A nanobody against a bacterial transporter's ATP-binding protein, one substitution at a time

The target is a NitT/TauT family transport system ATP-binding protein from Microbacterium pseudoresistens, possibly one domain of it. The binder is a nanobody, a single antibody domain that usually grips with three loops, CDR1 to CDR3. Structures and rankings alike are computed by a model; nothing here is measured in the laboratory. Residues are numbered sequentially along each chain shown.

Target sequence: MKSIDLEVPKGQFLCLVGPSGCGKTTLLNMISGALRPERGSVNVNTQKPRASAVGYMFARDSLMPWRPVRTNVAYALELRGVRKQDRLARADEMLELVGLGGKGHLHPQQLSHGMRQRANLARTLALDPELMLVDEPFGALDAQTKARLQGEFLRIWEGTGKTVIFVTHDLSEAALIADRIVVMGEGEIRKDITVDFERPRDLDKLRFASGYQDLVHSLWGLFSSGEEQ

Starting binder sequence: QVQLVESGGGLVQPGGSLRLSCVDSRSISKFYDLNWYRQAPGKERELVAALYTFGRTYYADSVKGRFTISRDNAKNTVYLQMRDLKPEDTAVYYCNLYKPFSDDPPPWGQGTQVTVSS

Modelled complex:
């Protein structure tokens, strides 16, 4: 990874886009504290310790298959020594929020892929992080399920005001959901675009708006012109 | 099942105030987002205020600073306090409950008419 200088205002929804292997996941790992930079620093301005302030929602289904969904959602609280009654109550609240009320006893393999992504969102929210790192959460879903989860994710985000860094290779998705799109290539920032569509967004209408279509076309032009070499 | 009843509308002069109420016969869960919409004649229904599950609020630019959404959980009531009313605020006002990931949203109520004229 070359040199990256990136500043994300509190409450911003930022999308990182770029080809596979361009350093997006490495950057998320450095921000989360899972990977130390060889040079420079990562500064997360929060009122909590970094480990508690940052929630990471992984690209792959990372739910532990040997544990019920309920205890998967409570996992980070368990690691912090939160009493069983309290962490399970919090898990139940988060499951209800994501439409999985009453399903906490199921194991991950008993859930559809979309349901497992909802459970992952519940797990991420359980610690009430200030910064959410989200790595391609919807990439393996059919178009209708993806569209619904995109809308519901934004609805929850709008209500919480959290800072989000969302990694995707889908330019149409980035243009639809983000306040800001950062295009990465060869371990550096190639473009930094403000997305000024009004919030809250009606995604079904926005997909057909000329402003959105123009933005998507412009993003494709960046990849087609060879600027990503 | 869920029945939303809006009230508190009426005729008011420019600069006046009204407080709209929305009552739900069932409990208003903390997991519902609470919304006020309005629809003027010949226009689409638009969101004017929201109180999200986690307490954050939204206001449309046209009403920001003049309208305040709130709730009283003991009474299962959502309020919209409207101040400094303008003729362009004339519309039927509807409350609505939304629960993320729910397939069974409550039906719209009848609404309450607000008319702002001299």
């Amino acid at each position: 990874m070359k040199s990256i200088d990136l500043e994300v205002p509190k409450g911003q929804f930022l999308c990182l886009v770029g080809p596979s292997g361009c350093g997006k996941t490495t950057l998320l790992n450095m921000i989360s504290g899972a990977l130390r930079p060889e040079r420079g620093s990562v500064n997360v301005n929060t009122q909590k310790p970094r480990a508690s302030a940052v929630g990471y929602m992984f690209a792959r289904d990372s739910l532990m298959p040997w544990r019920p969904v309920r205890t998967n959602v409570a996992y980070a609280l368990e690691l912090r020594g939160v009493r069983k009654q309290d962490r399970l109550a919090r898990a139940d609240e988060m499951l209800e929020l994501v439409g999985l009320g009453g399903k906490g006893h199921l194991h991950p393999q008993q859930l559809s892929h979309g349901m497992r992504q909802r459970a992952n969102l519940a797990r991420t929210l359980a610690l009430d992080p200030e910064l959410m790192l989200v790595d391609e959460p919807f990439g393996a879903l059919d178009a209708q399920t993806k569209a619904r989860l995109q809308g519901e994710f934004l609805r929850i985000w709008e209500g919480t005001g959290k800072t989000v860094i969302f990694v995707t290779h889908d330019l149409s998705e980035a243009a639809l959901i983000a306040d800001r799109i950062v295009v990465m290539g060869e371990g550096e920032i190639r473009k930094d675009i403000t997305v000024d569509f009004e919030r809250p967004r009606d995604l079904d209408k926005l997909r057909f708006a000329s402003g959105y279509q123009d933005l998507v076309h412009s993003l494709w032009g960046l990849f087609s012109s060879g600027e990503e070499q | 099942q869920v029945q939303l009843v809006e009230s508190g509308g009426g005729l008011v002069q420019p600069g006046g105030s009204l407080r709209l109420s929305c009552v739900d016969s069932r409990s208003i869960s903390k997991f519902y987002d609470l919304n006020w919409y309005r629809q003027a004649p010949g226009k689409e229904r638009e969101l004017v205020a929201a109180l999200y599950t986690f307490g954050r609020t939204y206001y449309a630019d046209s009403v920001k600073g003049r309208f305040t959404i709130s709730r009283d959980n003991a009474k299962n009531t959502v309020y919209l306090q409207m101040r400094d009313l303008k003729p362009e605020d004339t519309a039927v006002y509807y409350c609505n409950l939304y629960k993320p990931f729910s397939d069974d949203p409550p039906p719209w109520g009848q609404g309450t008419q607000v008319t702002v004229s001299s």

How does the starting design sit? In the model, CDR1 lies near the target's acidic Glu93 and Glu96, where binder Lys30 pairs with Glu93, while binder Asp33 pairs with target Arg155. CDR2 spans Leu97, the stretch from Glu158 to Gly161, and Pro200. CDR3 places Phe101 among target residues Val98, Arg118, Leu149, Glu152 and Ile156, with binder Lys99 and Asp103 forming salt bridges to Glu96 and Arg148. This is the first working design, against which the first variant is compared.

1. What happens when two CDR3 aromatics become flexible, non-aromatic side chains? The variant is Y98Q/F101M. Tyr98 hydrogen-bonds to target Glu152 and packs against Glu152 and Arg155; Phe101 fills the Val98 to Ile156 patch, and its backbone hydrogen-bonds to Arg148 and Glu152. Result: the variant ranks far lower, and the working design stays. The model gives no reliable placement for Gln98 or Met101, so new contacts can't be read. Losing two aromatic rings at once is a likely cause, but the pair doesn't say which loss matters more.

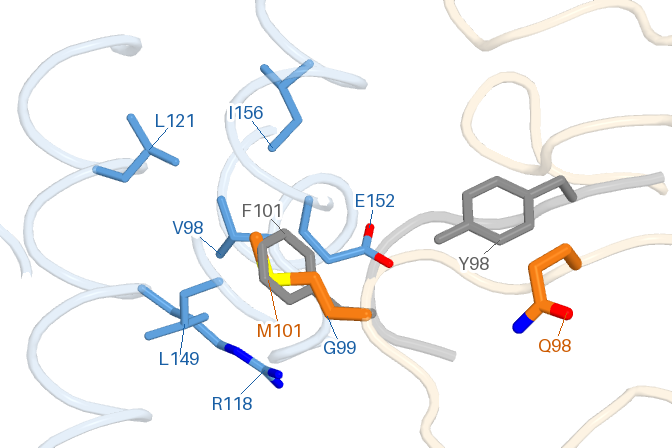
Y98Q/F101M beside target residues Val98, Gly99, Arg118, Leu121, Leu149, Glu152 and Ile156; old side chains are gray, new ones orange and target residues blue. Here and below, any dashes link polar atoms that lie close in one sampled model; the description keeps to bonds found in a majority of the models.

2. Can CDR2 do with a smaller residue at one position and a less polar one at another? The variant is F54L/Y58F. Phe54 packs against target Leu97 and Thr160, and Tyr58 against Pro200. Result: it outperforms the working design in silico and replaces it. Leu54 and Phe58 keep the same contacts as their predecessors. Elsewhere, binder Thr53 now meets Leu97, Arg56 gains a backbone hydrogen bond with Gly159, and binder Asp61 no longer sits near the like-charged Glu198. Relief of that repulsion may help, though the two substitutions can't be separated.

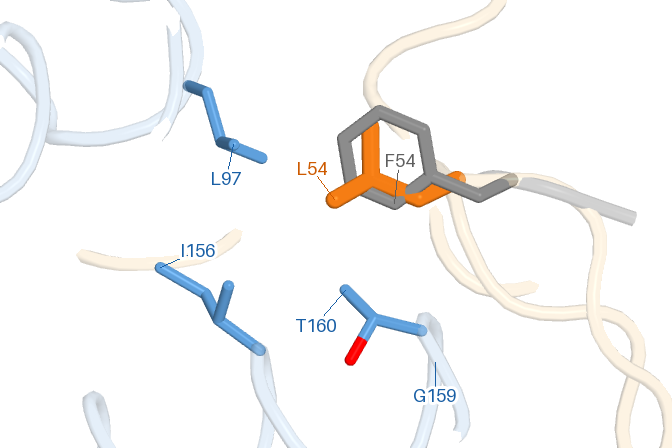
F54L near target residues Leu97, Ile156, Gly159 and Thr160.

3. Does position 101 need a ring, or only a hydrophobic side chain? The variant is F101I. In the working design, Phe101 touches target Val98, Gly99, Arg118, Leu149, Glu152 and Ile156, with backbone hydrogen bonds to Arg148 and Glu152. Result: F101I is much less likely to bind, by the model, and is set aside. Ile101 has no trustworthy modelled position. Since isoleucine is also hydrophobic, the likely shortfall is its smaller, non-aromatic shape.

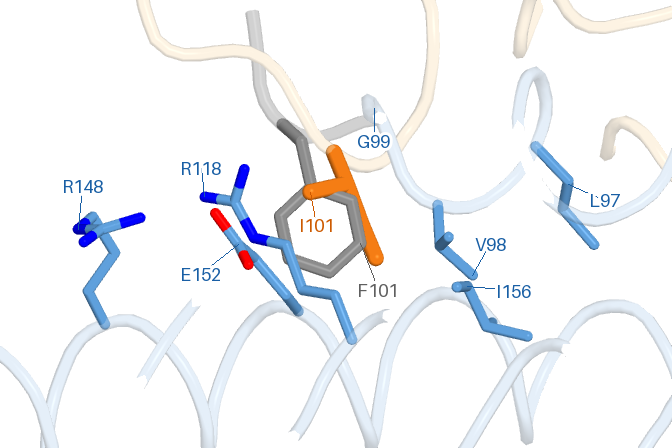
F101I near target residues Leu97, Val98, Gly99, Arg118, Arg148, Glu152 and Ile156.

4. What if a polar CDR2 residue beside a leucine becomes a hydrophobic one of similar size? The variant is T53V. Thr53 packs against target Leu97. Result: the substitution is predicted to boost binding, and T53V joins the working design. Val53 holds the same Leu97 contact, while binder Phe101 gives up its touch on Gly99. Valine lacks threonine's hydroxyl, so it probably suits the greasy leucine better.

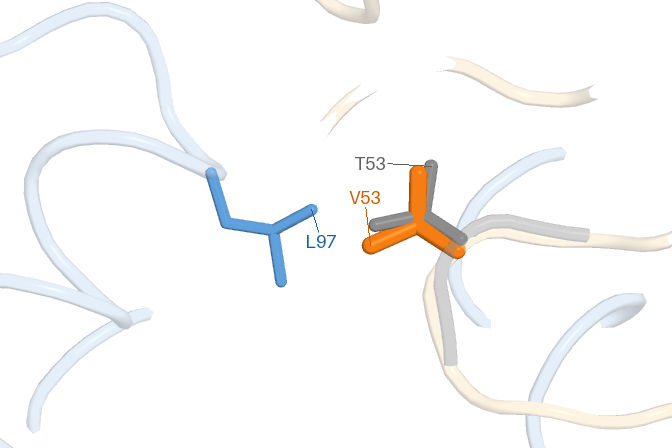
T53V beside target residue Leu97.

5. How much can the CDR2 side chains shrink? The variant is L54T/F58V. Leu54 packs against target Leu97 and Thr160, and Phe58 against Pro200. Result: it underperforms in silico by a wide margin, leaving the working design unchanged. Thr54 now hydrogen-bonds to the backbone of Gly159 and packs there, but leaves Leu97; Val58 still reaches Pro200. Binder Lys30 loses its salt bridge with Glu93, Phe31 its contact there, and Val53 its contact with Leu97. A smaller, more polar residue at 54 probably serves Leu97 poorly, but the share owed to Val58 is unknown.

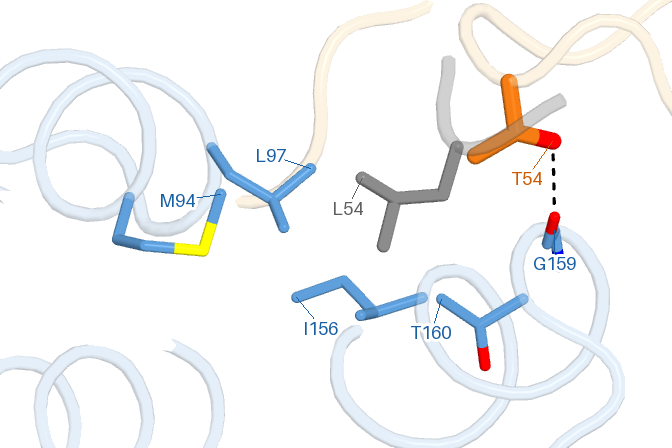
L54T near target residues Met94, Leu97, Ile156, Gly159 and Thr160.

6. Can a lysine be added in CDR2 while a hydroxyl is removed in CDR3? The variant is G55K/Y98F. Gly55 makes only marginal contact with target Gly159; Tyr98 hydrogen-bonds to Glu152 and packs against Glu152 and Arg155. Result: this one ranks far lower and is not carried forward. Lys55 gains nothing notable at Gly159. Phe98 keeps Arg155 but loses both contacts with Glu152, and the backbone hydrogen bond from binder Phe101 to Arg148 goes too. Phenylalanine has no hydroxyl to bond with Glu152, a plausible cost, though Lys55 may share the blame.

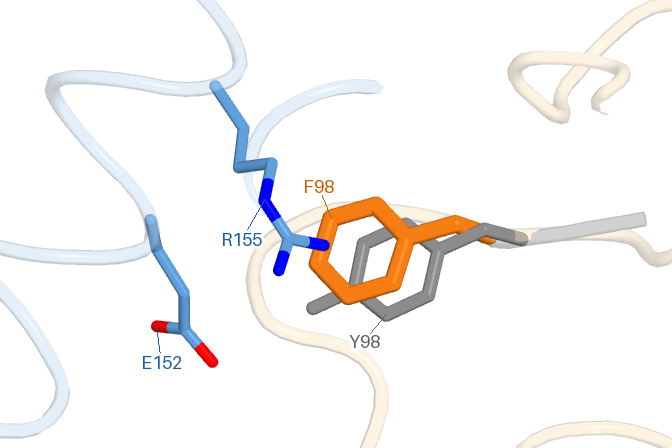
Y98F beside target residues Glu152 and Arg155.

7. Will a longer acid in CDR1 and a more polar ring in CDR2 be tolerated? The variant is D33E/F58H. Asp33 forms a salt bridge with target Arg155, and Phe58 packs against Pro200. Result: it ranks about level with the working design, which is kept. Glu33 retains the salt bridge and His58 the proline contact, while binder Arg56 adds packing on Thr160. Keeping the negative charge at 33 probably matters more than its exact reach, although two small opposing effects could also cancel.

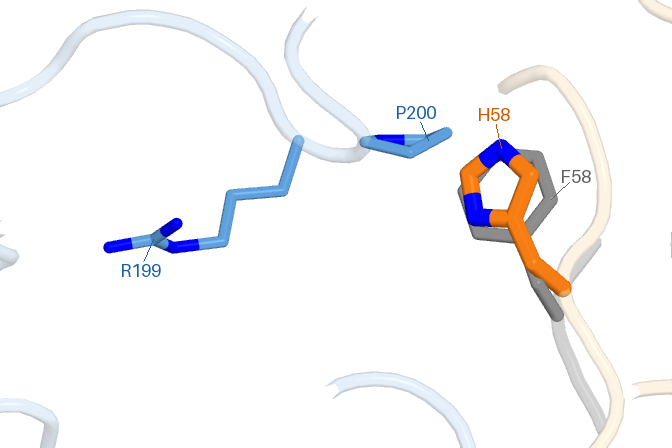
F58H near target residues Arg199 and Pro200.

8. Are close relatives good enough at two central positions? The variant is R56K/F101L. Arg56 hydrogen-bonds to the backbone of target Glu158, shares a backbone hydrogen bond with Gly159 and packs against Gly159 and Gly161. Phe101 packs against Val98, Arg118, Leu149, Glu152 and Ile156, with backbone bonds to Arg148 and Glu152. Result: binding is predicted to diminish greatly, so the working design stands. Neither new side chain is placed reliably. Leu101, like isoleucine, lacks a ring, which may be enough to explain the drop; the effect of Lys56 can't be isolated.

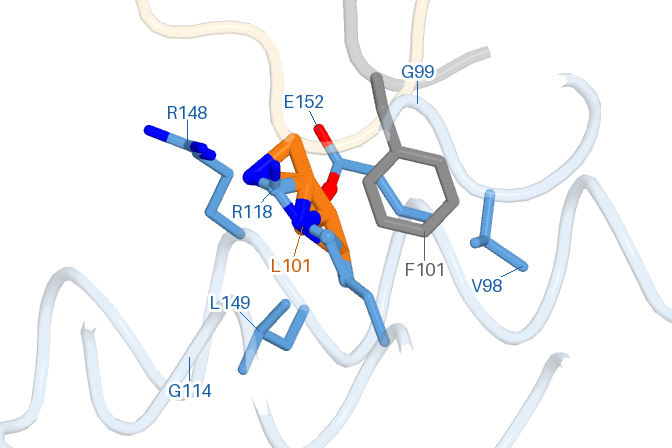
F101L near target residues Val98, Gly99, Gly114, Arg118, Arg148, Leu149 and Glu152.

9. Could CDR2 carry a positive charge at 54, with histidine at 58? The variant is L54K/F58H. Leu54 packs against target Leu97 and Thr160, and Phe58 against Pro200. Result: the model ranks it far below the working design, which remains in place. It offers no dependable position for Lys54 or His58. Histidine at 58 held level alongside D33E, so suspicion falls on Lys54, whose charge is a poor match for Leu97; the pairing leaves this unproven.

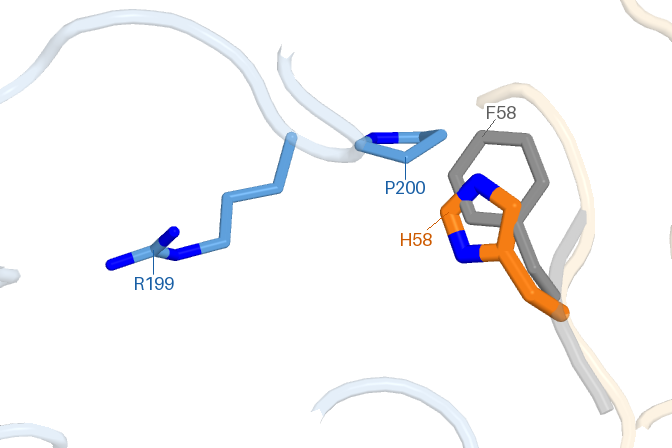
F58H near target residues Arg199 and Pro200, with the variant laid onto the earlier design's pose.

10. Can an aromatic ring stand in for arginine at 56? The variant is R56Y, alone. Arg56 hydrogen-bonds to the backbone of target Glu158, pairs backbone to backbone with Gly159, and packs against Gly159 and Gly161. Result: R56Y is far less likely to bind, by the model, and is dropped. Tyr56 can't be placed with confidence. Tyrosine lacks arginine's positive charge and has less capacity for hydrogen bonding, which probably leaves this stretch poorly served.

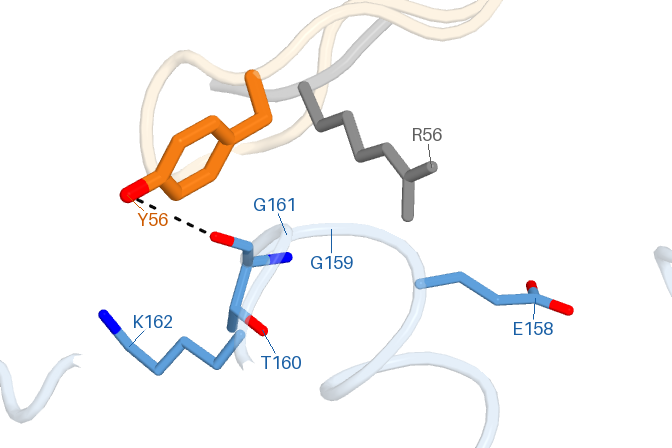
R56Y near target residues Glu158, Gly159, Thr160, Gly161 and Lys162.

11. What follows from a large ring in CDR1 and a very short side chain at 56? The variant is N35W/R56A. Asn35 has only a slight contact with target Arg155, while Arg56 makes the Glu158, Gly159 and Gly161 contacts just described. Result: it underperforms in silico, again by a wide margin, and the working design is retained. Trp35 and Ala56 both lack a clear modelled placement. Alanine can't make arginine's side-chain hydrogen bond, a likely loss, but the bulk of Trp35 may also hurt.

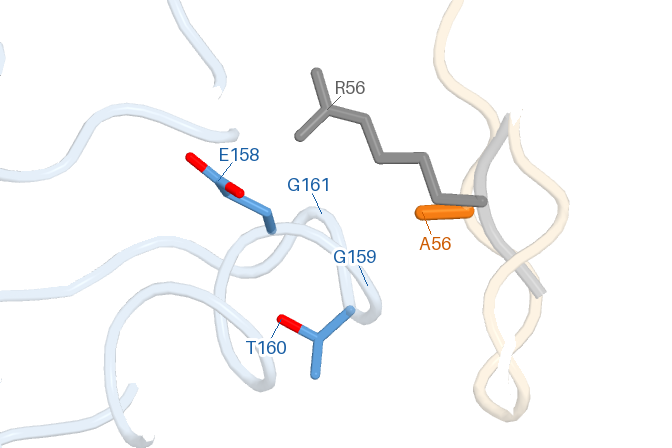
R56A near target residues Glu158, Gly159, Thr160 and Gly161.

12. Does F101I fare differently now that Val53 is in place? Phe101 packs against target Val98, Arg118, Leu149, Glu152 and Ile156, and its backbone hydrogen-bonds to Arg148 and Glu152. Result: the substitution again ranks far lower and is left out. This time Ile101 can be seen, touching Val98, Arg118, Glu152 and Ile156, but without Leu149 or the two backbone bonds. Binder Tyr98 also loses its hydrogen bond to Glu152 and its packing on Arg155, while Pro100 gains a backbone bond to Arg155. The smaller, ringless side chain probably fills the site less well.

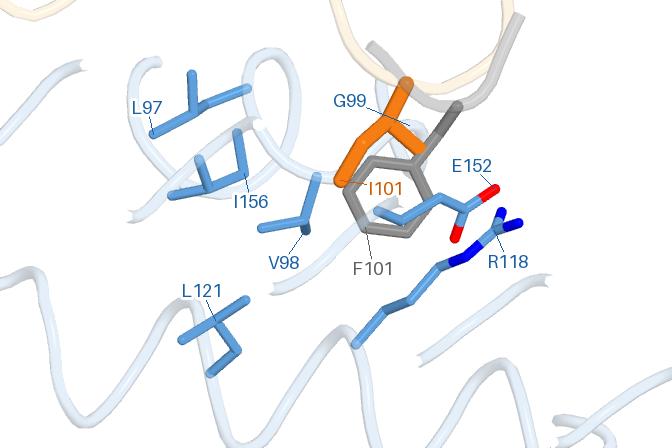
F101I near target residues Leu97, Val98, Gly99, Arg118, Leu121, Glu152 and Ile156.

13. Is the ring at CDR1 position 31 replaceable by a branched aliphatic? The variant is F31I. Phe31 packs against target Glu93 and Glu96. Result: F31I ranks lower, a plain drop rather than a large one, and the working design holds. Ile31 touches Glu96 only. Binder Lys30 loses its salt bridge with Glu93 and Val53 its contact with Leu97, while Lys99 gains packing on Glu96. Isoleucine's smaller size may account for the lost contact with Glu93.

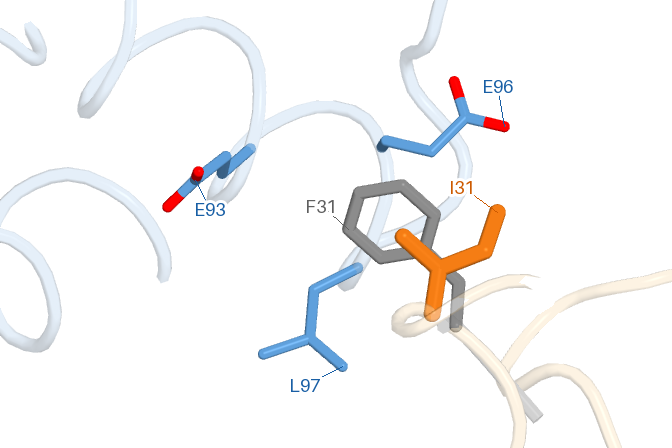
F31I near target residues Glu93, Glu96 and Leu97.

14. What if position 31 keeps its ring but gains a hydroxyl, while CDR3 takes on an acid? The variant is F31Y/P100E. Phe31 packs against target Glu93 and Glu96, and Pro100 against Ile156. Result: predicted binding falls sharply, and neither substitution is adopted. No firm placement emerges for Tyr31 or Glu100. A charged glutamate is a poor partner for hydrophobic Ile156, which may explain much of the fall, but Tyr31 is not tested separately.

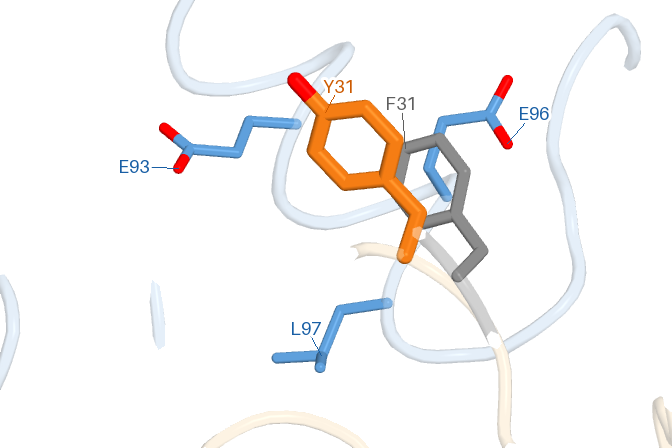
F31Y near target residues Glu93, Glu96 and Leu97.

15. Can a tyrosine replace the lysine at CDR3 position 99? The variant is K99Y. Lys99 forms a salt bridge with target Glu96. Result: by the model, K99Y is much less likely to bind, and Lys99 stays. The position of Tyr99 is too uncertain to interpret. Tyrosine carries no positive charge to pair with Glu96, the probable reason for the loss.

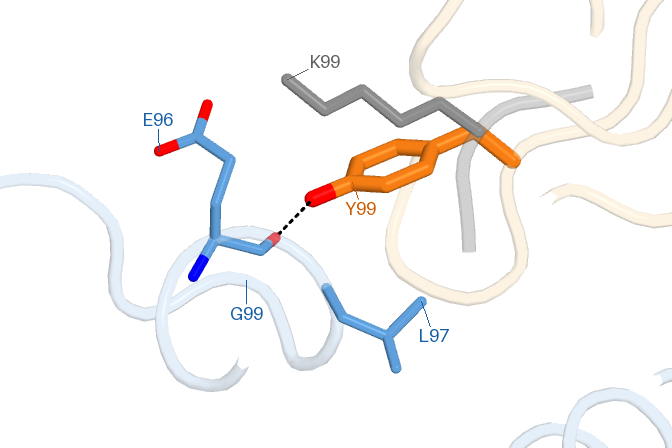
K99Y near target residues Glu96, Leu97 and Gly99.

16. What does a large aromatic do at CDR3 position 100? The variant is P100Y. Pro100 packs against target Ile156. Result: P100Y outperforms the working design in silico and becomes part of it. Tyr100 keeps Ile156 and adds Leu97 and Arg155, while neighboring binder Phe101 lets go of Ile156. The larger side chain probably helps by covering more of the target's surface.

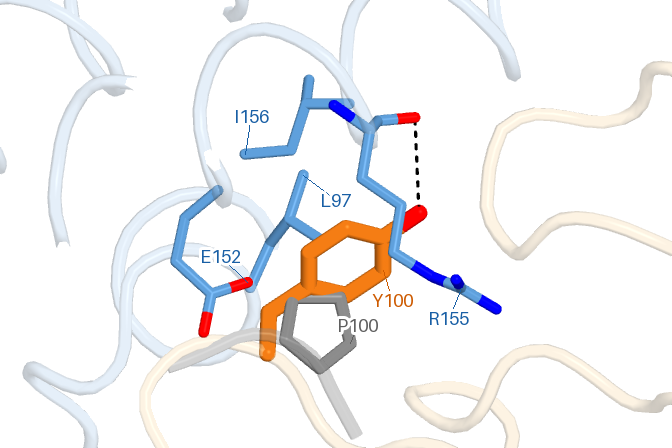
P100Y near target residues Leu97, Glu152, Arg155 and Ile156.

17. Does tyrosine at 56 work any better when position 52 changes with it? The variant is Y52M/R56Y. Tyr52 packs against target Glu158 and Gly159. Arg56 hydrogen-bonds to the backbone of Glu158, pairs with Gly159 through the backbone, and packs against Gly159, Thr160 and Gly161. Result: the variant ranks far lower, and the working design is unchanged. Met52 and Tyr56 have no reliable modelled placement. R56Y alone had already failed in the model, so losing arginine is a sufficient explanation; what Met52 adds is unclear.

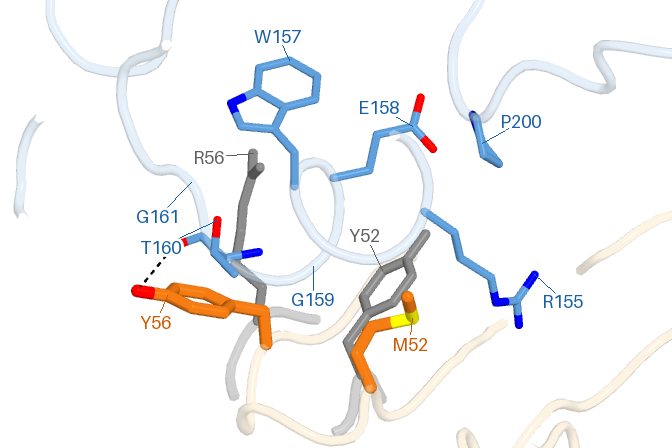
Y52M/R56Y near target residues Arg155, Trp157, Glu158, Gly159, Thr160, Gly161 and Pro200.

The overall best is therefore the design carrying F54L, Y58F, T53V and P100Y. It ranks far higher than the start, and the model is confident of its interface.

Final binder sequence: QVQLVESGGGLVQPGGSLRLSCVDSRSISKFYDLNWYRQAPGKERELVAALYVLGRTFYADSVKGRFTISRDNAKNTVYLQMRDLKPEDTAVYYCNLYKYFSDDPPPWGQGTQVTVSS

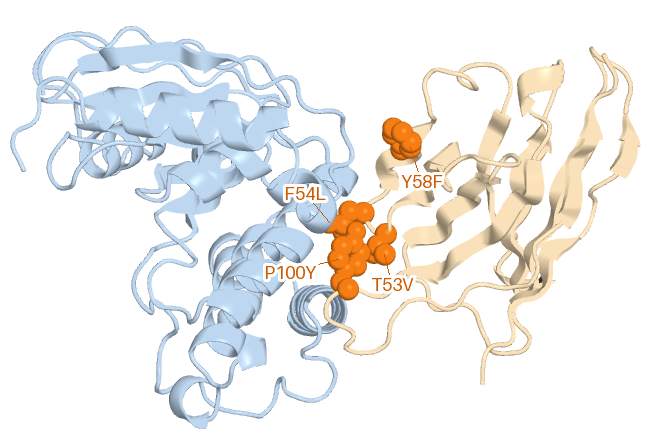
The whole final complex, with the target pale blue, the binder pale orange and the side chains that differ from the start shown as orange spheres.

What does this target want from a binder? The predictions favor phenylalanine at 101 most clearly: isoleucine fails there twice on its own, and methionine and leucine fail in pairs. They also favor arginine at 56, beside Glu158 to Gly161, since tyrosine fails alone and lysine and alanine fail in combinations. Lysine at 99 answers acidic Glu96, and tyrosine is a poor replacement.

Around Leu97, the model prefers hydrophobic side chains: valine at 53, and probably leucine at 54, where threonine and lysine appear only in losing pairs. Tyrosine at 100 extends cover over Leu97, Arg155 and Ile156. Phenylalanine at 31 beats isoleucine, while the verdict on tyrosine there is clouded by its partner, P100E.

Other lessons are softer. An acid at 33 suits Arg155, and aspartate and glutamate look similar. Tyrosine at 98 seems worth keeping for Glu152, though both replacements were tested in company. Position 58 accepts phenylalanine against Pro200 and perhaps histidine; valine's part in its losing pair is unresolved.

What should be avoided? The predictions advise against trading away the ring at 101 or the positive charges at 56 and 99, and they give reason for caution about placing charge against Leu97 or Ile156.